Client: This site on a nuclear transport factor 2 family protein from Mycolicibacterium goodii sets an exposed strand edge and a glycine-rich loop beside a greasy helix flanked by charges. How can one minibinder satisfy both polar and nonpolar groups?

The target: MTIEQSKTAAVEANRVDQLLAKREIHDVMLAYLRGADRLDADLIEFAYHPDAVDDHGGYEFRGRGIGKALVPLLRDLFTSTFHFLGNHHIELDGTVAYSEAYVLGYYTAVDDKGDYLLIRALRYIDEFSLHDGRWKIARRRIIREWDRIDRNQERPEDRPYQVAKRNRHDISYERGVSS

The starting binder: NSEGIKEVTFPMKLDPDDPDEPDLDLRANPNTPPETLALLEKLIELAGGEPKQPTPEEMELIKAIVKPYF

This is the structural model for those sequences.
Amino acid sequence: MTIEQSKTAAVEANRVDQLLAKREIHDVMLAYLRGADRLDADLIEFAYHPDAVDDHGGYEFRGRGIGKALVPLLRDLFTSTFHFLGNHHIELDGTVAYSEAYVLGYYTAVDDKGDYLLIRALRYIDEFSLHDGRWKIARRRIIREWDRIDRNQERPEDRPYQVAKRNRHDISYERGVSS
Amino acid sequence: NSEGIKEVTFPMKLDPDDPDEPDLDLRANPNTPPETLALLEKLIELAGGEPKQPTPEEMELIKAIVKPYF
Repeated sequence: MTIEQSKTAAVEANRVDQLLAKREIHDVMLAYLRGADRLDADLIEFAYHPDAVDDHGGYEFRGRGIGKALVPLLRDLFTSTFHFLGNHHIELDGTVAYSEAYVLGYYTAVDDKGDYLLIRALRYIDEFSLHDGRWKIARRRIIREWDRIDRNQERPEDRPYQVAKRNRHDISYERGVSS
Repeated sequence: NSEGIKEVTFPMKLDPDDPDEPDLDLRANPNTPPETLALLEKLIELAGGEPKQPTPEEMELIKAIVKPYF
């Protein structure tokens, strides 16, 4: 192997490592968002470093159990949640990574005025770190770009669709059976 | 981020079968508005300051604290 071939192989290996790290960070974001939407505390806990700080602007959680705390809050405050992950910028710096994720959140809820739809445009500004060889959220700061409440909700006639569940009985947890 | 931070913290014990450290802190940060800070201070006064599983009354305060920021 020549010096030139050895340098090329090292550059390619570094690019593959960066791709795998960015994919893992993206999957951690997806685990958090799925955990929020399915009320799956284990998926949320999986996403966070055990000493993580989760800053929502007016308050923050710090430590273990963020998923155990968020699930009852999400269940009680909203009748459904739907988070869509869009643009995802990731910058790697050794064992730390900086992530900016655009998230559209759609929340249905009920208050003393009746049913409503809350729509939020959010950016999740995350610092990731390696913990036991895995990328985890170490610090989260959530930016609210804008939101709105829509109370005039006309619904289409019911149709026989699969029913979404906010627990592990949702069909997205089903796996095929060999036959 | 350390300078000027007011630390008002409610330590929660979310798994009563785990005898170790508190599971999770709910706390103020430098951006916490006065009304949210007042609710958090009221929560801490009601709870007594020791790590514990929140009571239903304490959960209502926690929901009021977090609801504006979800």

Consultant: It has to replace the hydrogen bonds of displaced water while covering the hydrophobic surface. None of these binders has been made or assayed; structures and outcomes alike are predictions.

Client: Take binder mutations R27S, N29Y and K67Y. R27 forms a salt bridge with target E60, N29 hydrogen-bonds to target D55 and E60, and K67 touches target L77.

Consultant: Predicted affinity falls sharply, and no reliable placement emerges. Losing the salt bridge or crowding the target's loop could contribute, but the effects can't be separated.

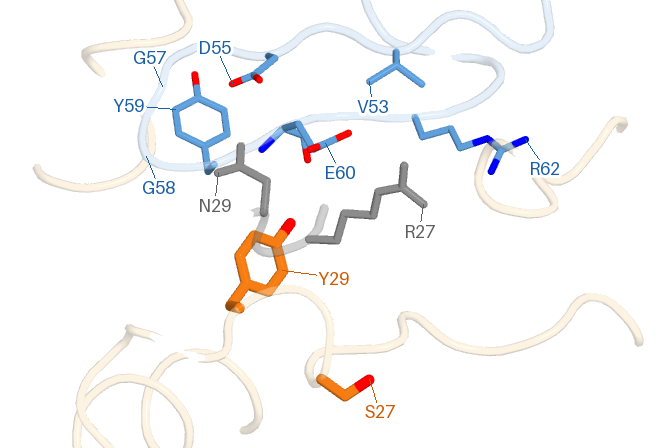
N29Y and R27S overlaid on the earlier pose, with old side chains gray, new ones orange, and target residues including D55 and E60 blue. Each close-up shows one of several predicted models, with close polar atoms joined by dashes; the text counts only contacts that most of the models share.

Client: What about N1M, N29S and T32S? N1 has no lasting contact, N29 bonds to those target acids, and T32 bonds to the backbone of target G58.

Consultant: This design ranks higher and becomes the parent sequence. S29 hydrogen-bonds to the backbone of target G57 and G58 and touches target Y59, S32 keeps its bond, and M1 stays free. Small polar residues plausibly fit close to the glycines' accessible backbone.

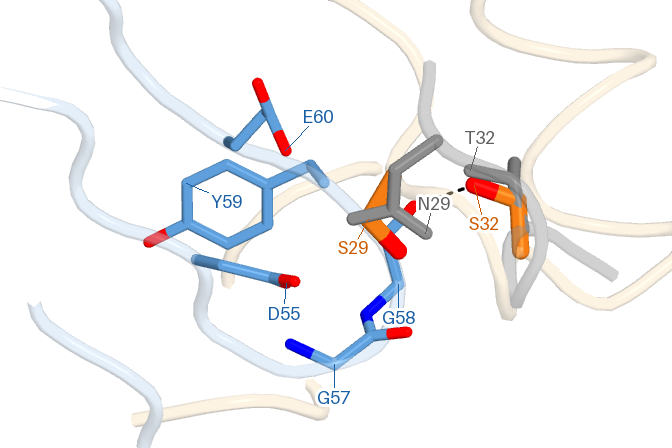
N29S and T32S beside target D55, G57, G58, Y59 and E60.

Client: And A28Q with I65L? A28 grazes target G58 and E60, while I65 rests against target Y59.

Consultant: Computed binding goes down steeply, leaving the pose uncertain. Glutamine may need too much room, or leucine may fit the ring poorly.

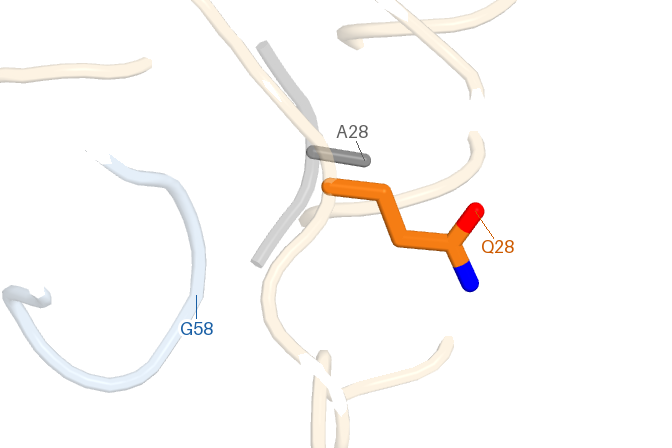
A28Q near target G58.

Client: Consider D15T and R27Y. D15 pairs with target K68, and R27 holds target E60 by charge and backbone.

Consultant: The modelled interaction gets much weaker. Both residues lose their salt bridges, and Y27 moves to target D55 through Y59, its backbone now bonding to target G58. That suggests the strand pairing has slipped.

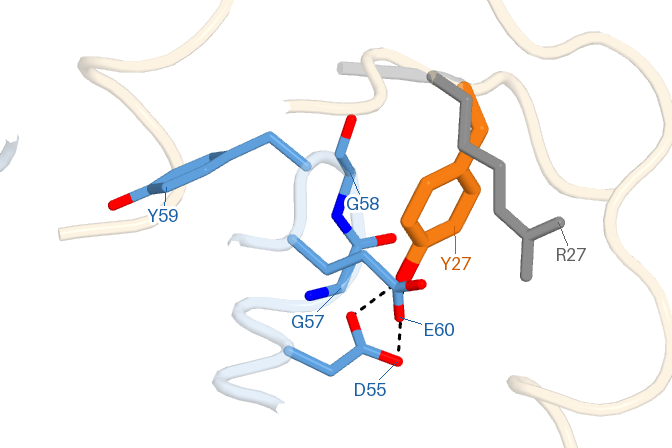
R27Y near target D55 and G57 through E60, with the old binder overlaid on the new pose.

Client: How about E21D and S29Y? E21 pairs with target K68, and S29 bonds to the target's glycine loop.

Consultant: They are expected to hurt badly. No dependable pose explains why, though tyrosine may be too bulky for that loop, and aspartate has less reach than glutamate.

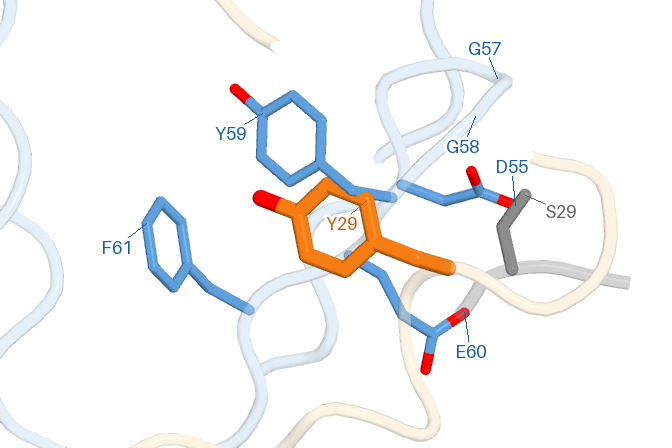
S29Y overlaid on the earlier pose, near target D55 and G57 through F61.

Client: What of D25Y, A28G and K63Y? D25 pairs backbones with target R62, A28 skims target G58 and E60, and K63 forms a salt bridge with target D76.

Consultant: The design ranks far lower. The binder shifts, pairing Y25 with target E60 and R27 with target G58, while Y63 trades the salt bridge for a hydrogen bond. Binder M12 and L14 lose their packing, so the altered strand register may be the cost.

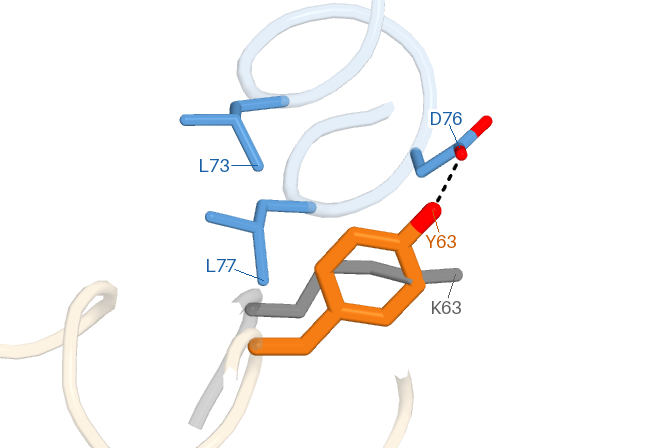
K63Y beside target L73, D76 and L77.

Client: Now L26E and I62V. L26 lies against target Y59 and F61, and I62 against target L73.

Consultant: Predicted affinity drops a long way, with no convincing bound arrangement. Burying a carboxylate against aromatic rings is probably costly, and the shorter valine may also lose packing.

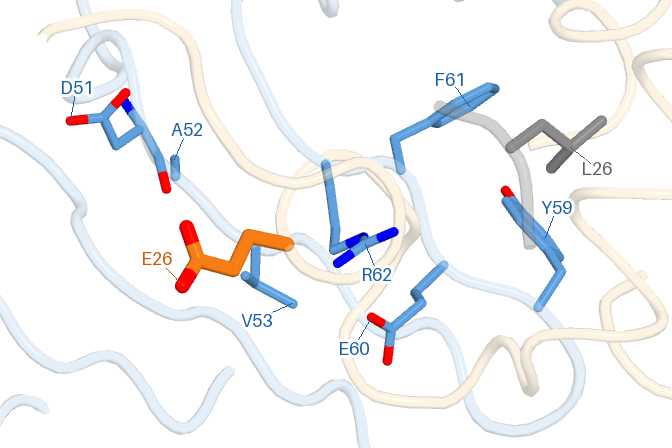
L26E overlaid on the earlier pose, near target Y59, E60 and F61.

Client: And D25T, I65N and F70L? D25 pairs with target R62, I65 touches target Y59, and F70 sits among target L70, L73, L74, L77 and F78.

Consultant: Together they weaken the modelled interaction greatly. T25 loses the strand pairing, N65 hydrogen-bonds to target Y59, and binder L70 keeps only target L73 from that cluster. Both strand and helix seem disturbed, so no single mutation takes the blame.

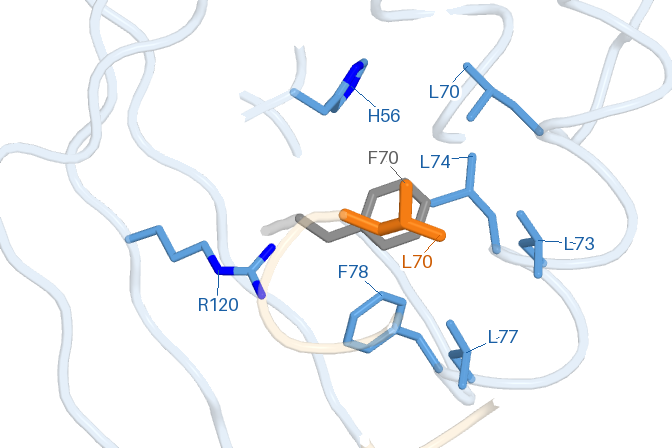
F70L amid target L70, L73, L74, L77 and F78.

Client: What happens with P30Q, S32G and K67Q? P30 brushes target D55 and E60, S32 bonds to target G58, and K67 leans on target L77.

Consultant: Computed binding goes far down, and the binder's placement is unclear. Removing proline and adding glycine could loosen the binder's loop, which also loses the serine hydroxyl.

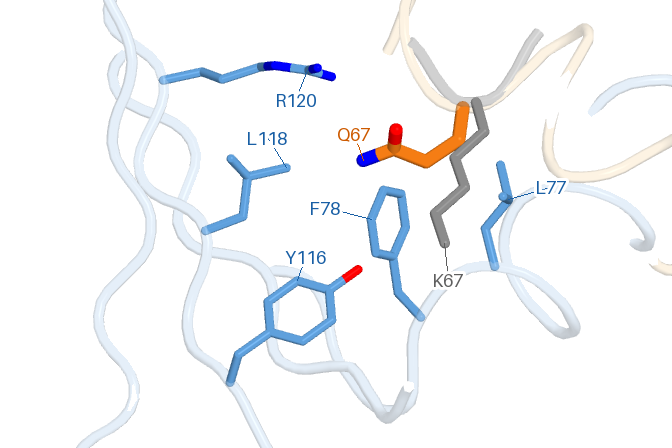
K67Q near target L77, F78 and R120.

Client: Take L14F, E21L and D25N. L14 contacts target G65, K68 and A69, E21 pairs with target K68, and D25 with the backbone of target R62.

Consultant: That design ranks much lower. F14 disengages, L21 touches target K68 without balancing its charge, and N25 pairs with target E60 in a shifted pose. Slipped register is again a likely cause.

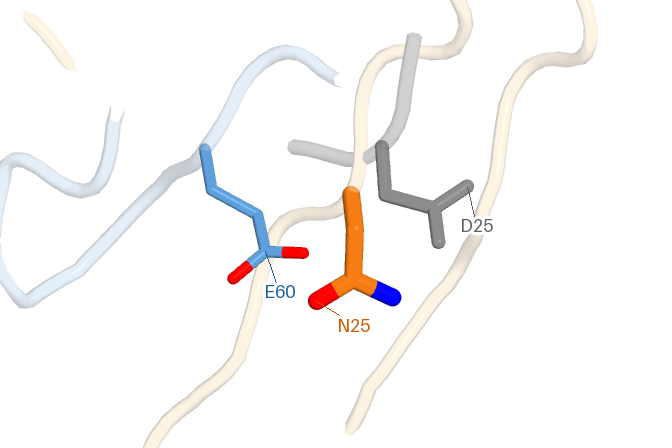
D25N beside target E60, with the old binder overlaid on the new pose.

Client: How do L24T and S29Y fare? L24 covers target F61 through I66, and S29 bonds to target G57 and G58.

Consultant: Predicted affinity falls heavily, without a trustworthy pose. Threonine offers less hydrophobic surface. Every design with Y29 has lost its pose, which hints at crowding, although other mutations always accompany it.

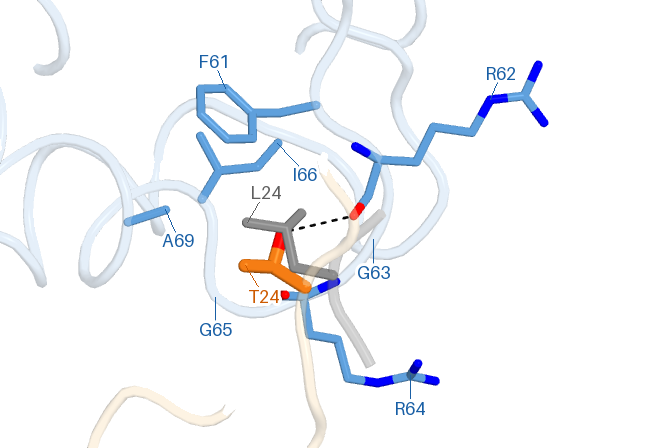
L24T against target F61 through I66 and A69.

Client: And E21D, R27A and V66P? E21 and R27 form salt bridges with target K68 and E60 respectively, and V66 touches target Y59 and L73.

Consultant: The combination is expected to hurt severely, and no clear complex forms in the prediction. Alanine cannot make a salt bridge, and proline may distort the binder's helix.

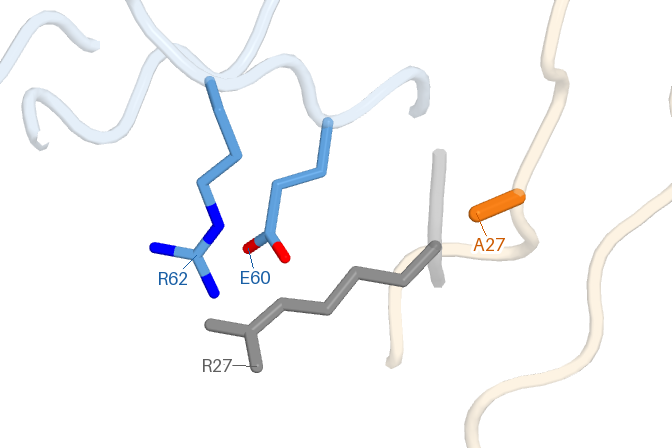
R27A near target E60 and R62.

Client: What about L14V with F70L? L14 meets target G65, K68 and A69, and F70 occupies the target's leucine-rich cluster.

Consultant: Computed binding goes up, making this the parent sequence. V14 retains target G65 and K68. Binder L70 touches target L73, L74 and F78 and keeps its backbone bond to target R120. These reduced contacts don't explain the gain, but they show that leucine can be accommodated here, despite the earlier result alongside D25T and I65N.

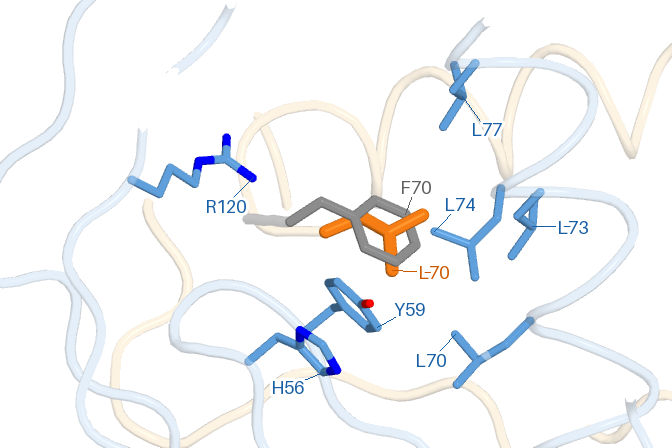
F70L among target H56, L73, L74 and R120.

Client: Consider D23P and S29T. D23 lies at the fringe of target R62 and R64, while S29 bonds to target G57 and touches target Y59 and E60.

Consultant: The modelled interaction gets stronger, and both mutations join the parent sequence. T29 keeps those contacts, P23 only grazes target R62, and binder M12 regains a contact with target F61 that the previous parent lacked. Proline and threonine may steady the loops flanking the strand.

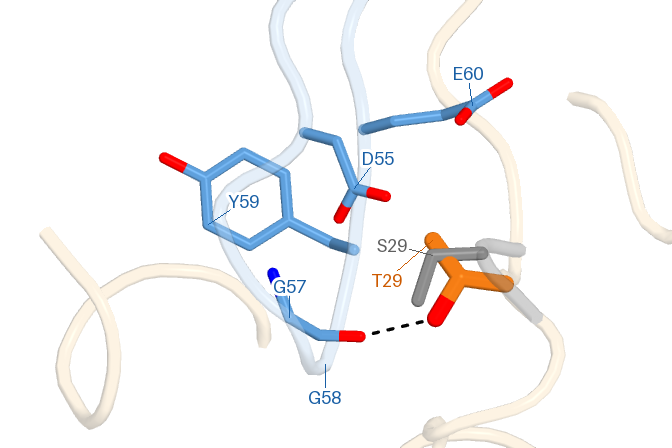
S29T beside target G57, Y59 and E60.

Client: And D25P with P33A? D25 pairs backbones with target R62, and P33 just reaches target G58.

Consultant: This ranks far below the parent sequence. P25 still touches target R62, but the backbone bond is gone, as is binder E21's salt bridge to target K68. Proline lacks an amide hydrogen, which probably disrupts the pairing, though P33A may contribute.

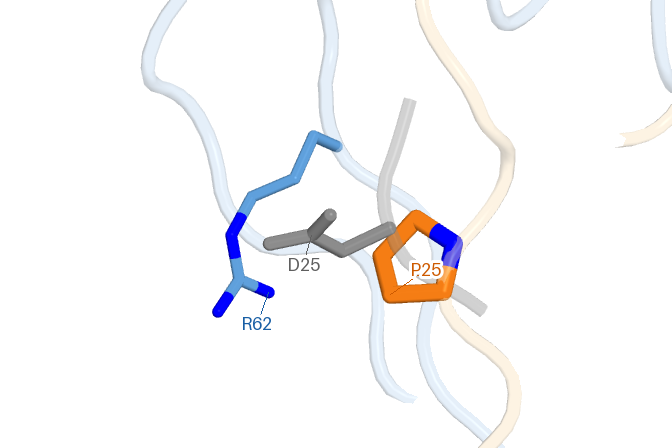
D25P beside target R62.

Client: Which design comes out best overall?

Consultant: The one carrying N1M, L14V, D23P, N29T, T32S and F70L. It has a confidently predicted interface and ranks far above the start.

Its sequence: MSEGIKEVTFPMKVDPDDPDEPPLDLRATPNSPPETLALLEKLIELAGGEPKQPTPEEMELIKAIVKPYL

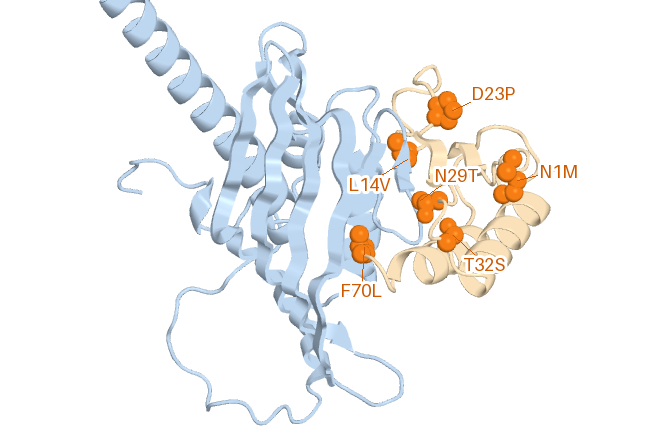
The final complex, with the target pale blue, the binder pale orange, and side chains that differ from the start as orange spheres.

Client: So what does this target want from a binder?

Consultant: The predictions favor a strand held in register, with binder D25 and R27 pairing backbones with target R62 and E60, and hydrophobic L24 and L26 covering target F61. They favor small hydroxyl residues at binder positions 29 and 32 against the target's glycine loop. Nonpolar binder residues at 62, 65, 66 and 70 cover target Y59, L73 and L74, while binder Y69 lies against target H56 and the nearby backbone bonds to target R120.

Around the rim, charges are complementary: binder D15 and E21 face target K68, binder R27 faces target E60, and binder K63 faces target D76.

Since mutations came in groups, individual warnings are inferences. The predictions argue against bulk at binder position 29, polar replacements at 24 or 26, losing R27, and proline within the paired strand or the contacting helix.